Side-chain substitutions in an antibody Fv modelled against a trypanosome PH domain

The target is the PH domain of putative serine/threonine-protein kinase B from Trypanosoma brucei brucei.

Target sequence (residues cited without a prefix): DVTHRGHVNKLGGGNGKSWKPRFLQIVRGQLILTDDEEGNNPKGLNLEQVQGACPVPYSTAKRDFVFALNTVGGEGMWFQAVSHGDMEMWVHAIQRGIG

Starting Fv (heavy chain H: and light chain L:, each numbered sequentially): VH: QVQLQESGPGLVKPSQTLSLTCSFSGFSFRTSGEAVGWIRQPSGKGLEWLAYIDANGYKNYNPSLKSRLTISKDTSKNQVSLKITSVTAADTAVYFCARSFFGVIQYWGQGTLVTVSS VL: DIQMTQSTSSLSASVGDRVTITCRASQRIDKYLAWYQQKPGKAVKLLIYYASFLQSGVPSRFSGSGSGTDYTLTISSLQQEDFATYFCQQAETLPLTFGQGTKLEIK

All structures and outcomes are computed rather than measured, each effect coming from a comparison of predicted interfaces.

1. Following the substitution of H:Phe101 to Leu in CDR-H3, the Fv is predicted to bind about as strongly as before. The phenyl ring lies against strand residues Cys54, Ala68, Leu69 and Asn70, whereas leucine only grazes Cys54 and Asn70. A smaller nonpolar group apparently suffices here. The starting design remains the incumbent.

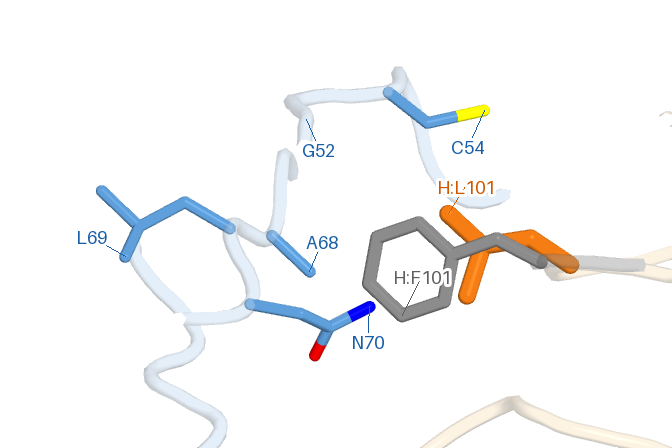
H:Phe101 to Leu beside Cys54, Ala68, Leu69 and Asn70, with the old side chain gray, the new one orange and target residues blue. The close-ups each come from a single predicted structure, whose polar contacts are dashed; the text follows the consensus of the predictions, so the two can differ.

2. For H:Arg99 to His in CDR-H3, the computed verdict is neutral. Arginine donates a hydrogen bond to Gln51, while the shorter histidine makes no lasting contact, suggesting that this bond contributes little. The incumbent is unchanged.

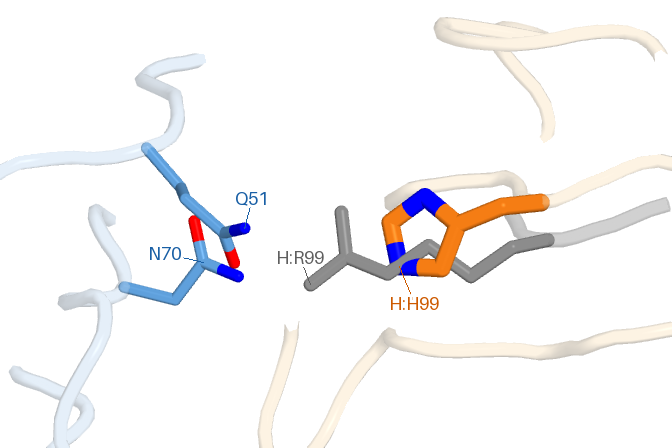
H:Arg99 to His, with Gln51 and Asn70.

3. It seems that H:Ser28 to Leu and H:Ser32 to Arg, placed together in CDR-H1, favor predicted binding. H:Leu28 trades a hydrogen bond to the Gly74 backbone for packing against Gly73, and H:Arg32 keeps the contact with Trp78. Nearby, H:Arg30 settles against Gly74 and H:Glu34 against Asn70. Broader packing may explain the gain, though neither substitution can be credited alone. Both are carried forward.

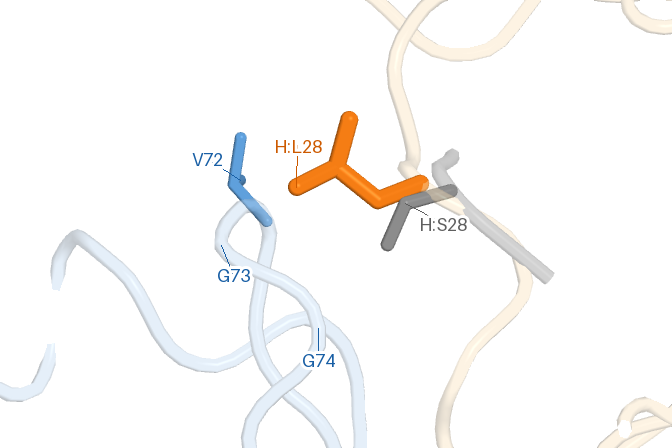
H:Ser28 to Leu, with Val72, Gly73 and Gly74.

4. The predicted outcome of L:Glu92 to Leu in CDR-L3 is a gain in binding. Glutamate only brushes Pro57 and Ser59, and leucine only Pro57, so the contacts explain little. A nonpolar group may suit the proline ring better than a carboxylate does. This design becomes the incumbent.

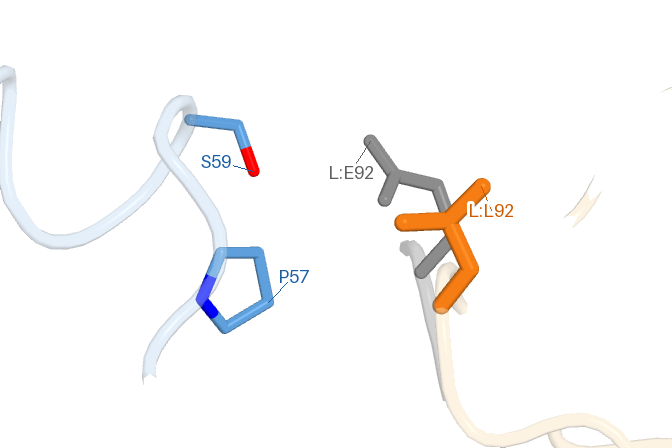
L:Glu92 to Leu, with Pro57 and Ser59.

5. Following L:Ala91 to Thr in CDR-L3, the Fv is expected to bind more strongly. Neither residue contacts the target consistently, but the adjacent L:Leu92 now rests on Pro57, while L:Phe53 leaves Pro55. The branched threonine may act indirectly by adjusting the loop, and it is retained.

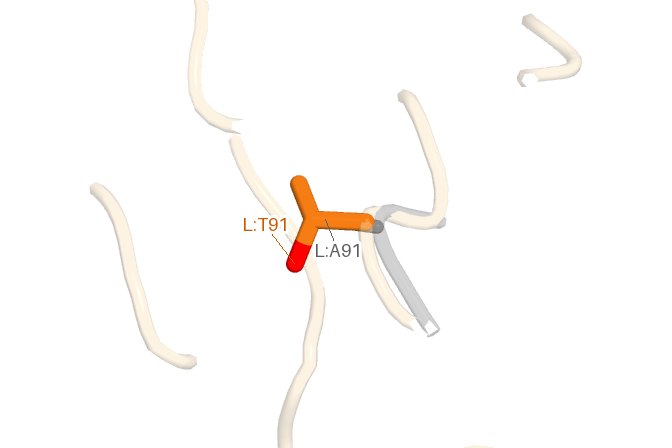
L:Ala91 to Thr, with no target residue near enough to draw.

6. For H:Arg32 to Phe in CDR-H1 with H:Phe101 to His in CDR-H3, the computed verdict is a large loss. H:Phe32 still meets Trp78, and H:His101 still covers Cys54, Ala68, Leu69 and Asn70, but the hydrogen bonds from H:Gly26 to Gln51 and H:Gln106 to Asn70 disappear. Burying a polar imidazole on a largely nonpolar patch may be costly, although this design cannot separate the two substitutions. Neither is kept.

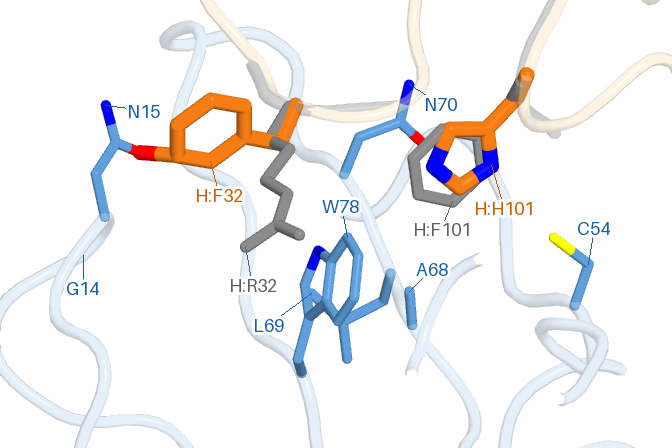
H:Arg32 to Phe and H:Phe101 to His, with Cys54, Ala68, Leu69, Asn70 and Trp78.

7. Placed in the incumbent, H:Arg30 to Ser in CDR-H1 and L:Tyr32 to Leu in CDR-L1 seem strongly unfavorable to predicted binding. Serine replaces packing on Gly74 with a hydrogen bond to its backbone. Tyrosine spans Pro55 and Pro57, whereas leucine reaches only Pro57, and L:Tyr50 also loses its bond to Glu88. Aromatic rings stack well on prolines, so the missing ring is a plausible cause, though not an isolated one. The incumbent stands.

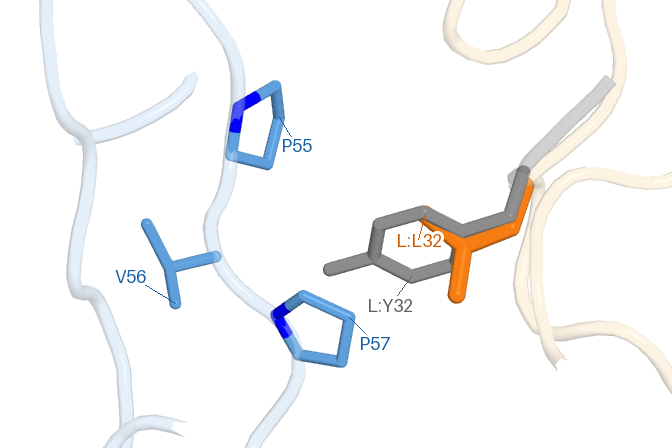
L:Tyr32 to Leu, with Pro55, Val56 and Pro57.

8. The outcome of H:Glu34 to Leu in CDR-H1 is no real change in modelled binding. Glutamate lies against Asn70 and hydrogen-bonds to it, while leucine scarcely reaches it. A new backbone bond between H:Leu28 and Val72 may compensate. The incumbent keeps glutamate.

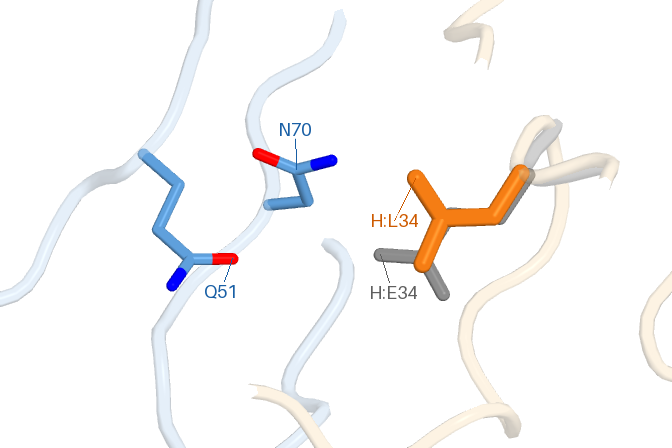
H:Glu34 to Leu, with Gln51 and Asn70.

9. Following H:Phe102 to Pro in CDR-H3, the Fv is predicted to bind more strongly. Proline keeps the contacts with Val56 and Trp78 but gives up Ala68, and the Fv shifts on the target. Backbone hydrogen bonds form from H:Leu28 to Gly73 and from H:Arg32 to Trp78, and H:Thr31 meets Gly76, while H:Gly26 releases Gln51. The compact, rigid ring may let CDR-H1 seat more favorably. This design becomes the incumbent.

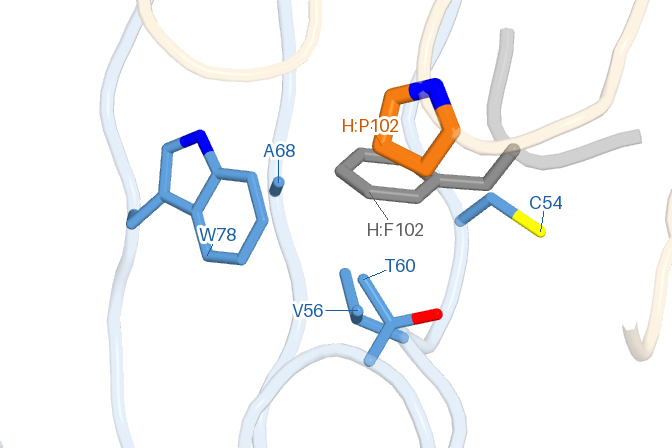
H:Phe102 to Pro, with Cys54, Val56, Thr60, Ala68 and Trp78.

10. For H:Phe101 to Tyr, the computed verdict is a large loss. Tyrosine keeps Asn70 and hydrogen-bonds to Trp78, but no longer covers Ala68 or Leu69, and the CDR-H1 backbone bonds to Gly73 and Trp78 break. Accommodating the hydroxyl probably draws the ring off its nonpolar seat. Phenylalanine stays.

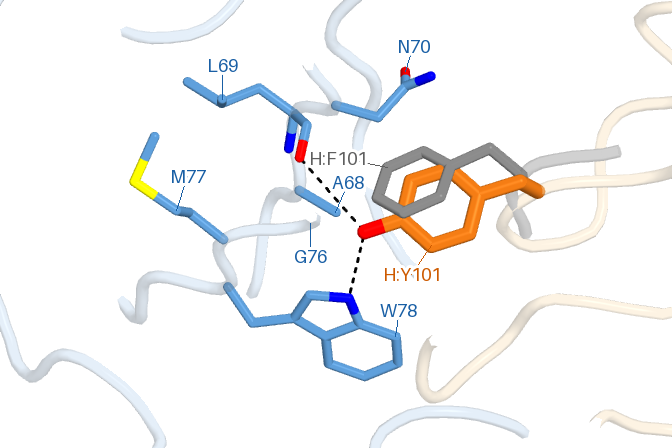
H:Phe101 to Tyr, with Ala68, Leu69, Asn70 and Trp78.

11. It seems that L:Tyr50 to Phe, in the incumbent's CDR-L2, is highly unfavorable to predicted binding. The ring still lies against Pro55 and Glu88, but loses Cys54 and the hydrogen bond to Glu88, and the Fv moves. Since only the hydroxyl is removed, its bond to the helix likely helps to orient the light chain. Tyrosine is retained.

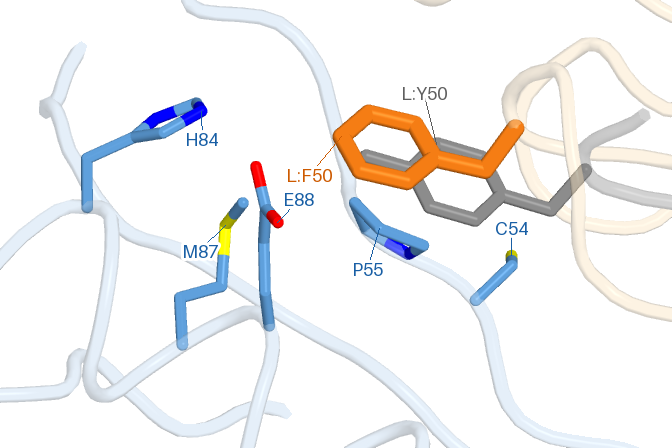
L:Tyr50 to Phe, with Cys54, Pro55, His84, Met87 and Glu88.

12. The predicted outcome of H:Gln106 to Thr in CDR-H3 with the framework substitution L:Tyr49 to Leu is a loss of binding. Glutamine touches Gln51 and hydrogen-bonds to Asn70, whereas threonine holds neither. Leucine preserves tyrosine's contact with Cys54, but not its packing on Gly52 or its bonds to Gln95 and the Ala53 backbone. Both replacements appear too short, and their shares of the loss are unresolved. Neither is adopted.

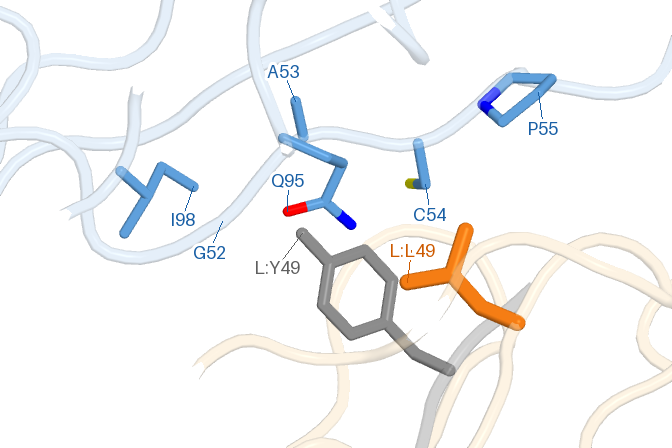
L:Tyr49 to Leu, with Gly52, Ala53, Cys54 and Gln95.

13. Following H:Gly26 to Gln in CDR-H1, the Fv is expected to bind more weakly. Glycine skims loop residues Val72 and Gly73, while glutamine finds no stable partner. The bonds from H:Leu28 and H:Arg99 to that loop's backbone also vanish, perhaps because a side chain restricts the shape of CDR-H1. Glycine stays.

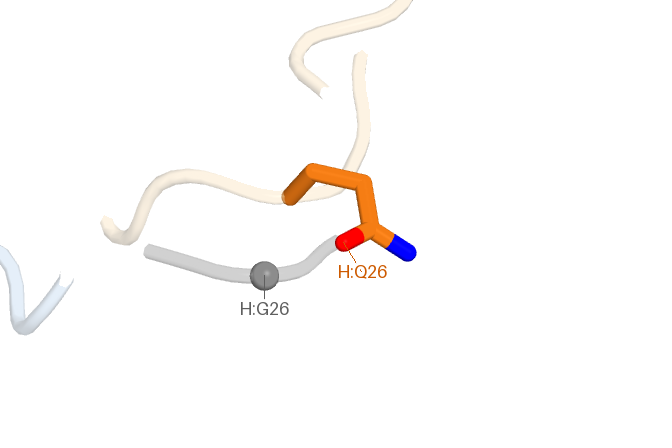
H:Gly26 to Gln, with no target residue near enough to draw.

14. For L:Phe53 to Leu in CDR-L2, the computed verdict is a loss. Phenylalanine lies across helix residues Val91, His92 and Gln95, whereas leucine makes only glancing contact with Ala53, Val91 and His92. This surface seems to need the breadth of a ring, and the incumbent stands.

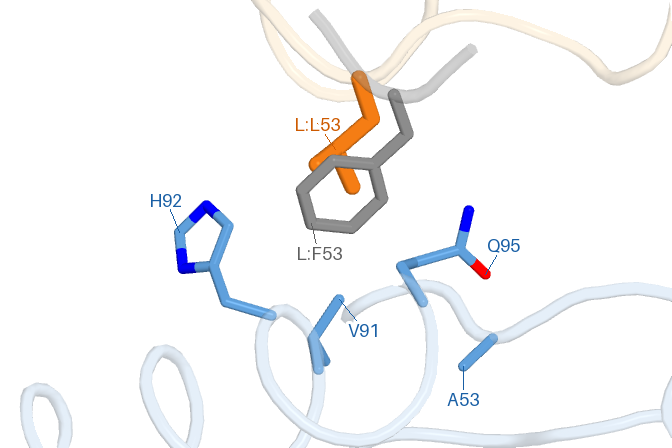
L:Phe53 to Leu, with Ala53, Val91, His92 and Gln95.

15. Placed in the incumbent, H:Gly26 to Ile appears unfavorable to modelled binding. Isoleucine gives up glycine's light contact with Val72 and Gly73, and the same two bonds to that loop are lost as with glutamine. Similar results from polar and nonpolar replacements suggest that glycine's small size or backbone freedom is what matters. It is again retained.

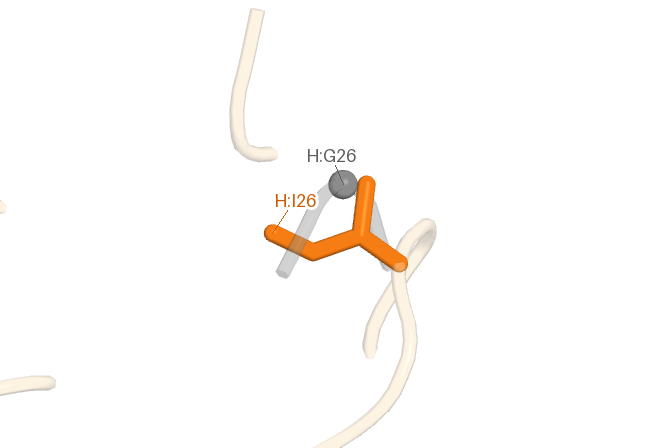
H:Gly26 to Ile, with the old binder overlaid on the new pose and no target residue near enough to draw.

16. The predicted outcome of H:Pro102 to Met is a loss of binding. Methionine keeps Val56 and Trp78 and adds Cys54, but the Fv shifts, breaking the CDR-H1 backbone bonds to Gly73 and Trp78 that arrived with proline. As phenylalanine also ranks below proline, loop geometry probably outweighs side-chain reach here. Proline stays.

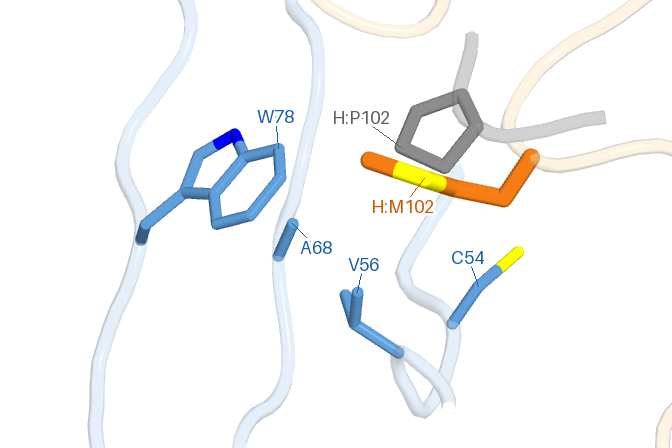
H:Pro102 to Met, with Cys54, Val56, Ala68 and Trp78.

17. Following H:Arg32 to Tyr, the Fv is predicted to bind about as strongly as before. Tyrosine preserves the packing on Leu11 and Trp78 and the backbone bond to Trp78, but lacks arginine's bond to the Gly16 backbone. Packing thus seems more important than charge. The bond from H:Leu28 to Gly73 also disappears, so its loss alone is unlikely to explain the weaker designs above. The incumbent keeps arginine.

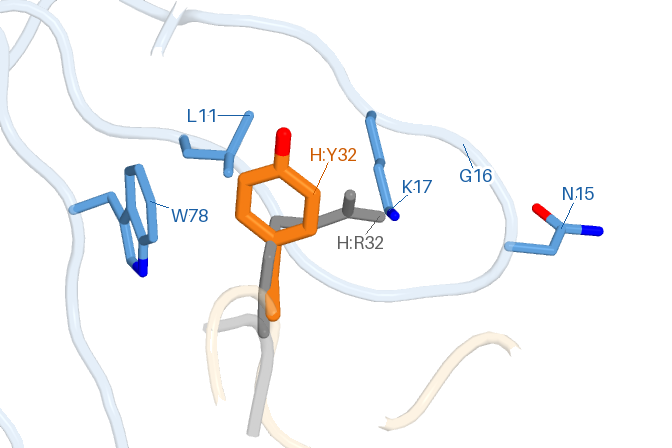
H:Arg32 to Tyr, with Leu11, Gly16 and Trp78.

18. For H:Phe101 to His alone, the computed verdict is a large loss. Firm packing on Ala68, Leu69 and Asn70 gives way to marginal contact with Ala68, Asn70 and Trp78, and the Fv is displaced. This suggests that histidine could also account for design 6. Together with the leucine and tyrosine results, it points to a site intolerant of polar groups. The incumbent stands.

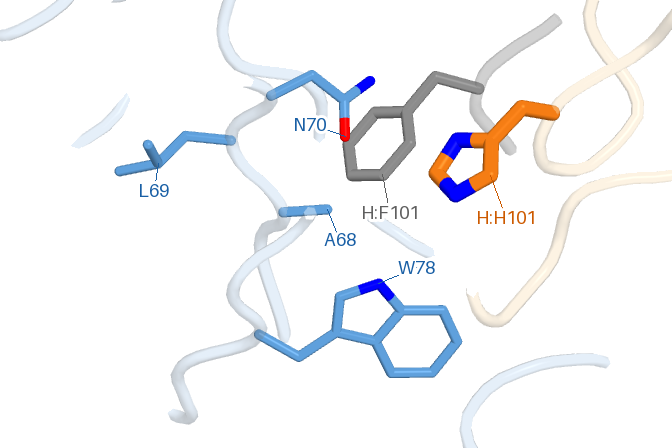
H:Phe101 to His, with Ala68, Leu69, Asn70 and Trp78.

Design 9 is the best overall, carrying H:Ser28 to Leu, H:Ser32 to Arg, H:Phe102 to Pro, L:Ala91 to Thr and L:Glu92 to Leu. Its predicted binding is far better than that of the starting Fv, and its interface is modelled with confidence.

Final Fv: VH: QVQLQESGPGLVKPSQTLSLTCSFSGFLFRTRGEAVGWIRQPSGKGLEWLAYIDANGYKNYNPSLKSRLTISKDTSKNQVSLKITSVTAADTAVYFCARSFPGVIQYWGQGTLVTVSS VL: DIQMTQSTSSLSASVGDRVTITCRASQRIDKYLAWYQQKPGKAVKLLIYYASFLQSGVPSRFSGSGSGTDYTLTISSLQQEDFATYFCQQTLTLPLTFGQGTKLEIK

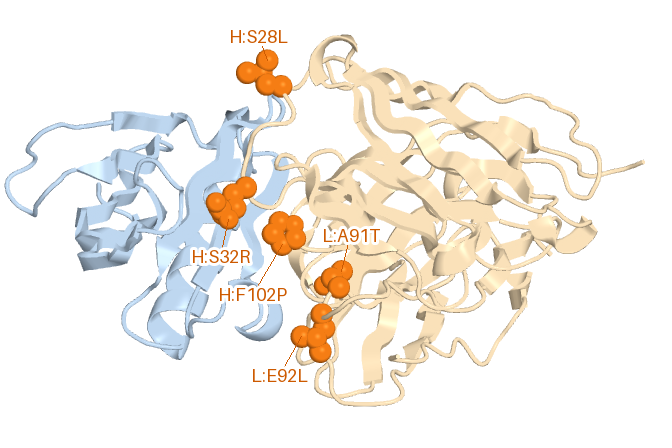
The whole final complex, with the target pale blue, the binder pale orange and side chains that differ from the start as orange spheres.

In the heavy chain, the predictions favor a nonpolar residue at H:101 over Ala68, Leu69 and Asn70, with phenylalanine retained and leucine tolerated in the starting background. They also favor a compact proline at H:102 against Val56 and Trp78, and glycine at H:26. At H:32, either arginine or tyrosine can cover Leu11 and Trp78. The polar contacts of H:Glu34 and H:Arg99 appear replaceable in the backgrounds tested.

In the light chain, the predictions favor aromatic side chains along the target's helix and proline-containing segment: L:Tyr50 with its hydroxyl on Glu88, L:Phe53 across Val91, His92 and Gln95, and, on the less certain evidence of paired substitutions, L:Tyr32 and L:Tyr49. Leucine is preferred to glutamate at L:92 beside Pro57, supported by threonine at L:91. The changes they disfavor are polar rings at H:101, added side chains at H:26, larger residues at H:102, removal of the L:Tyr50 hydroxyl, and replacement of the light chain's contacting aromatics by leucine.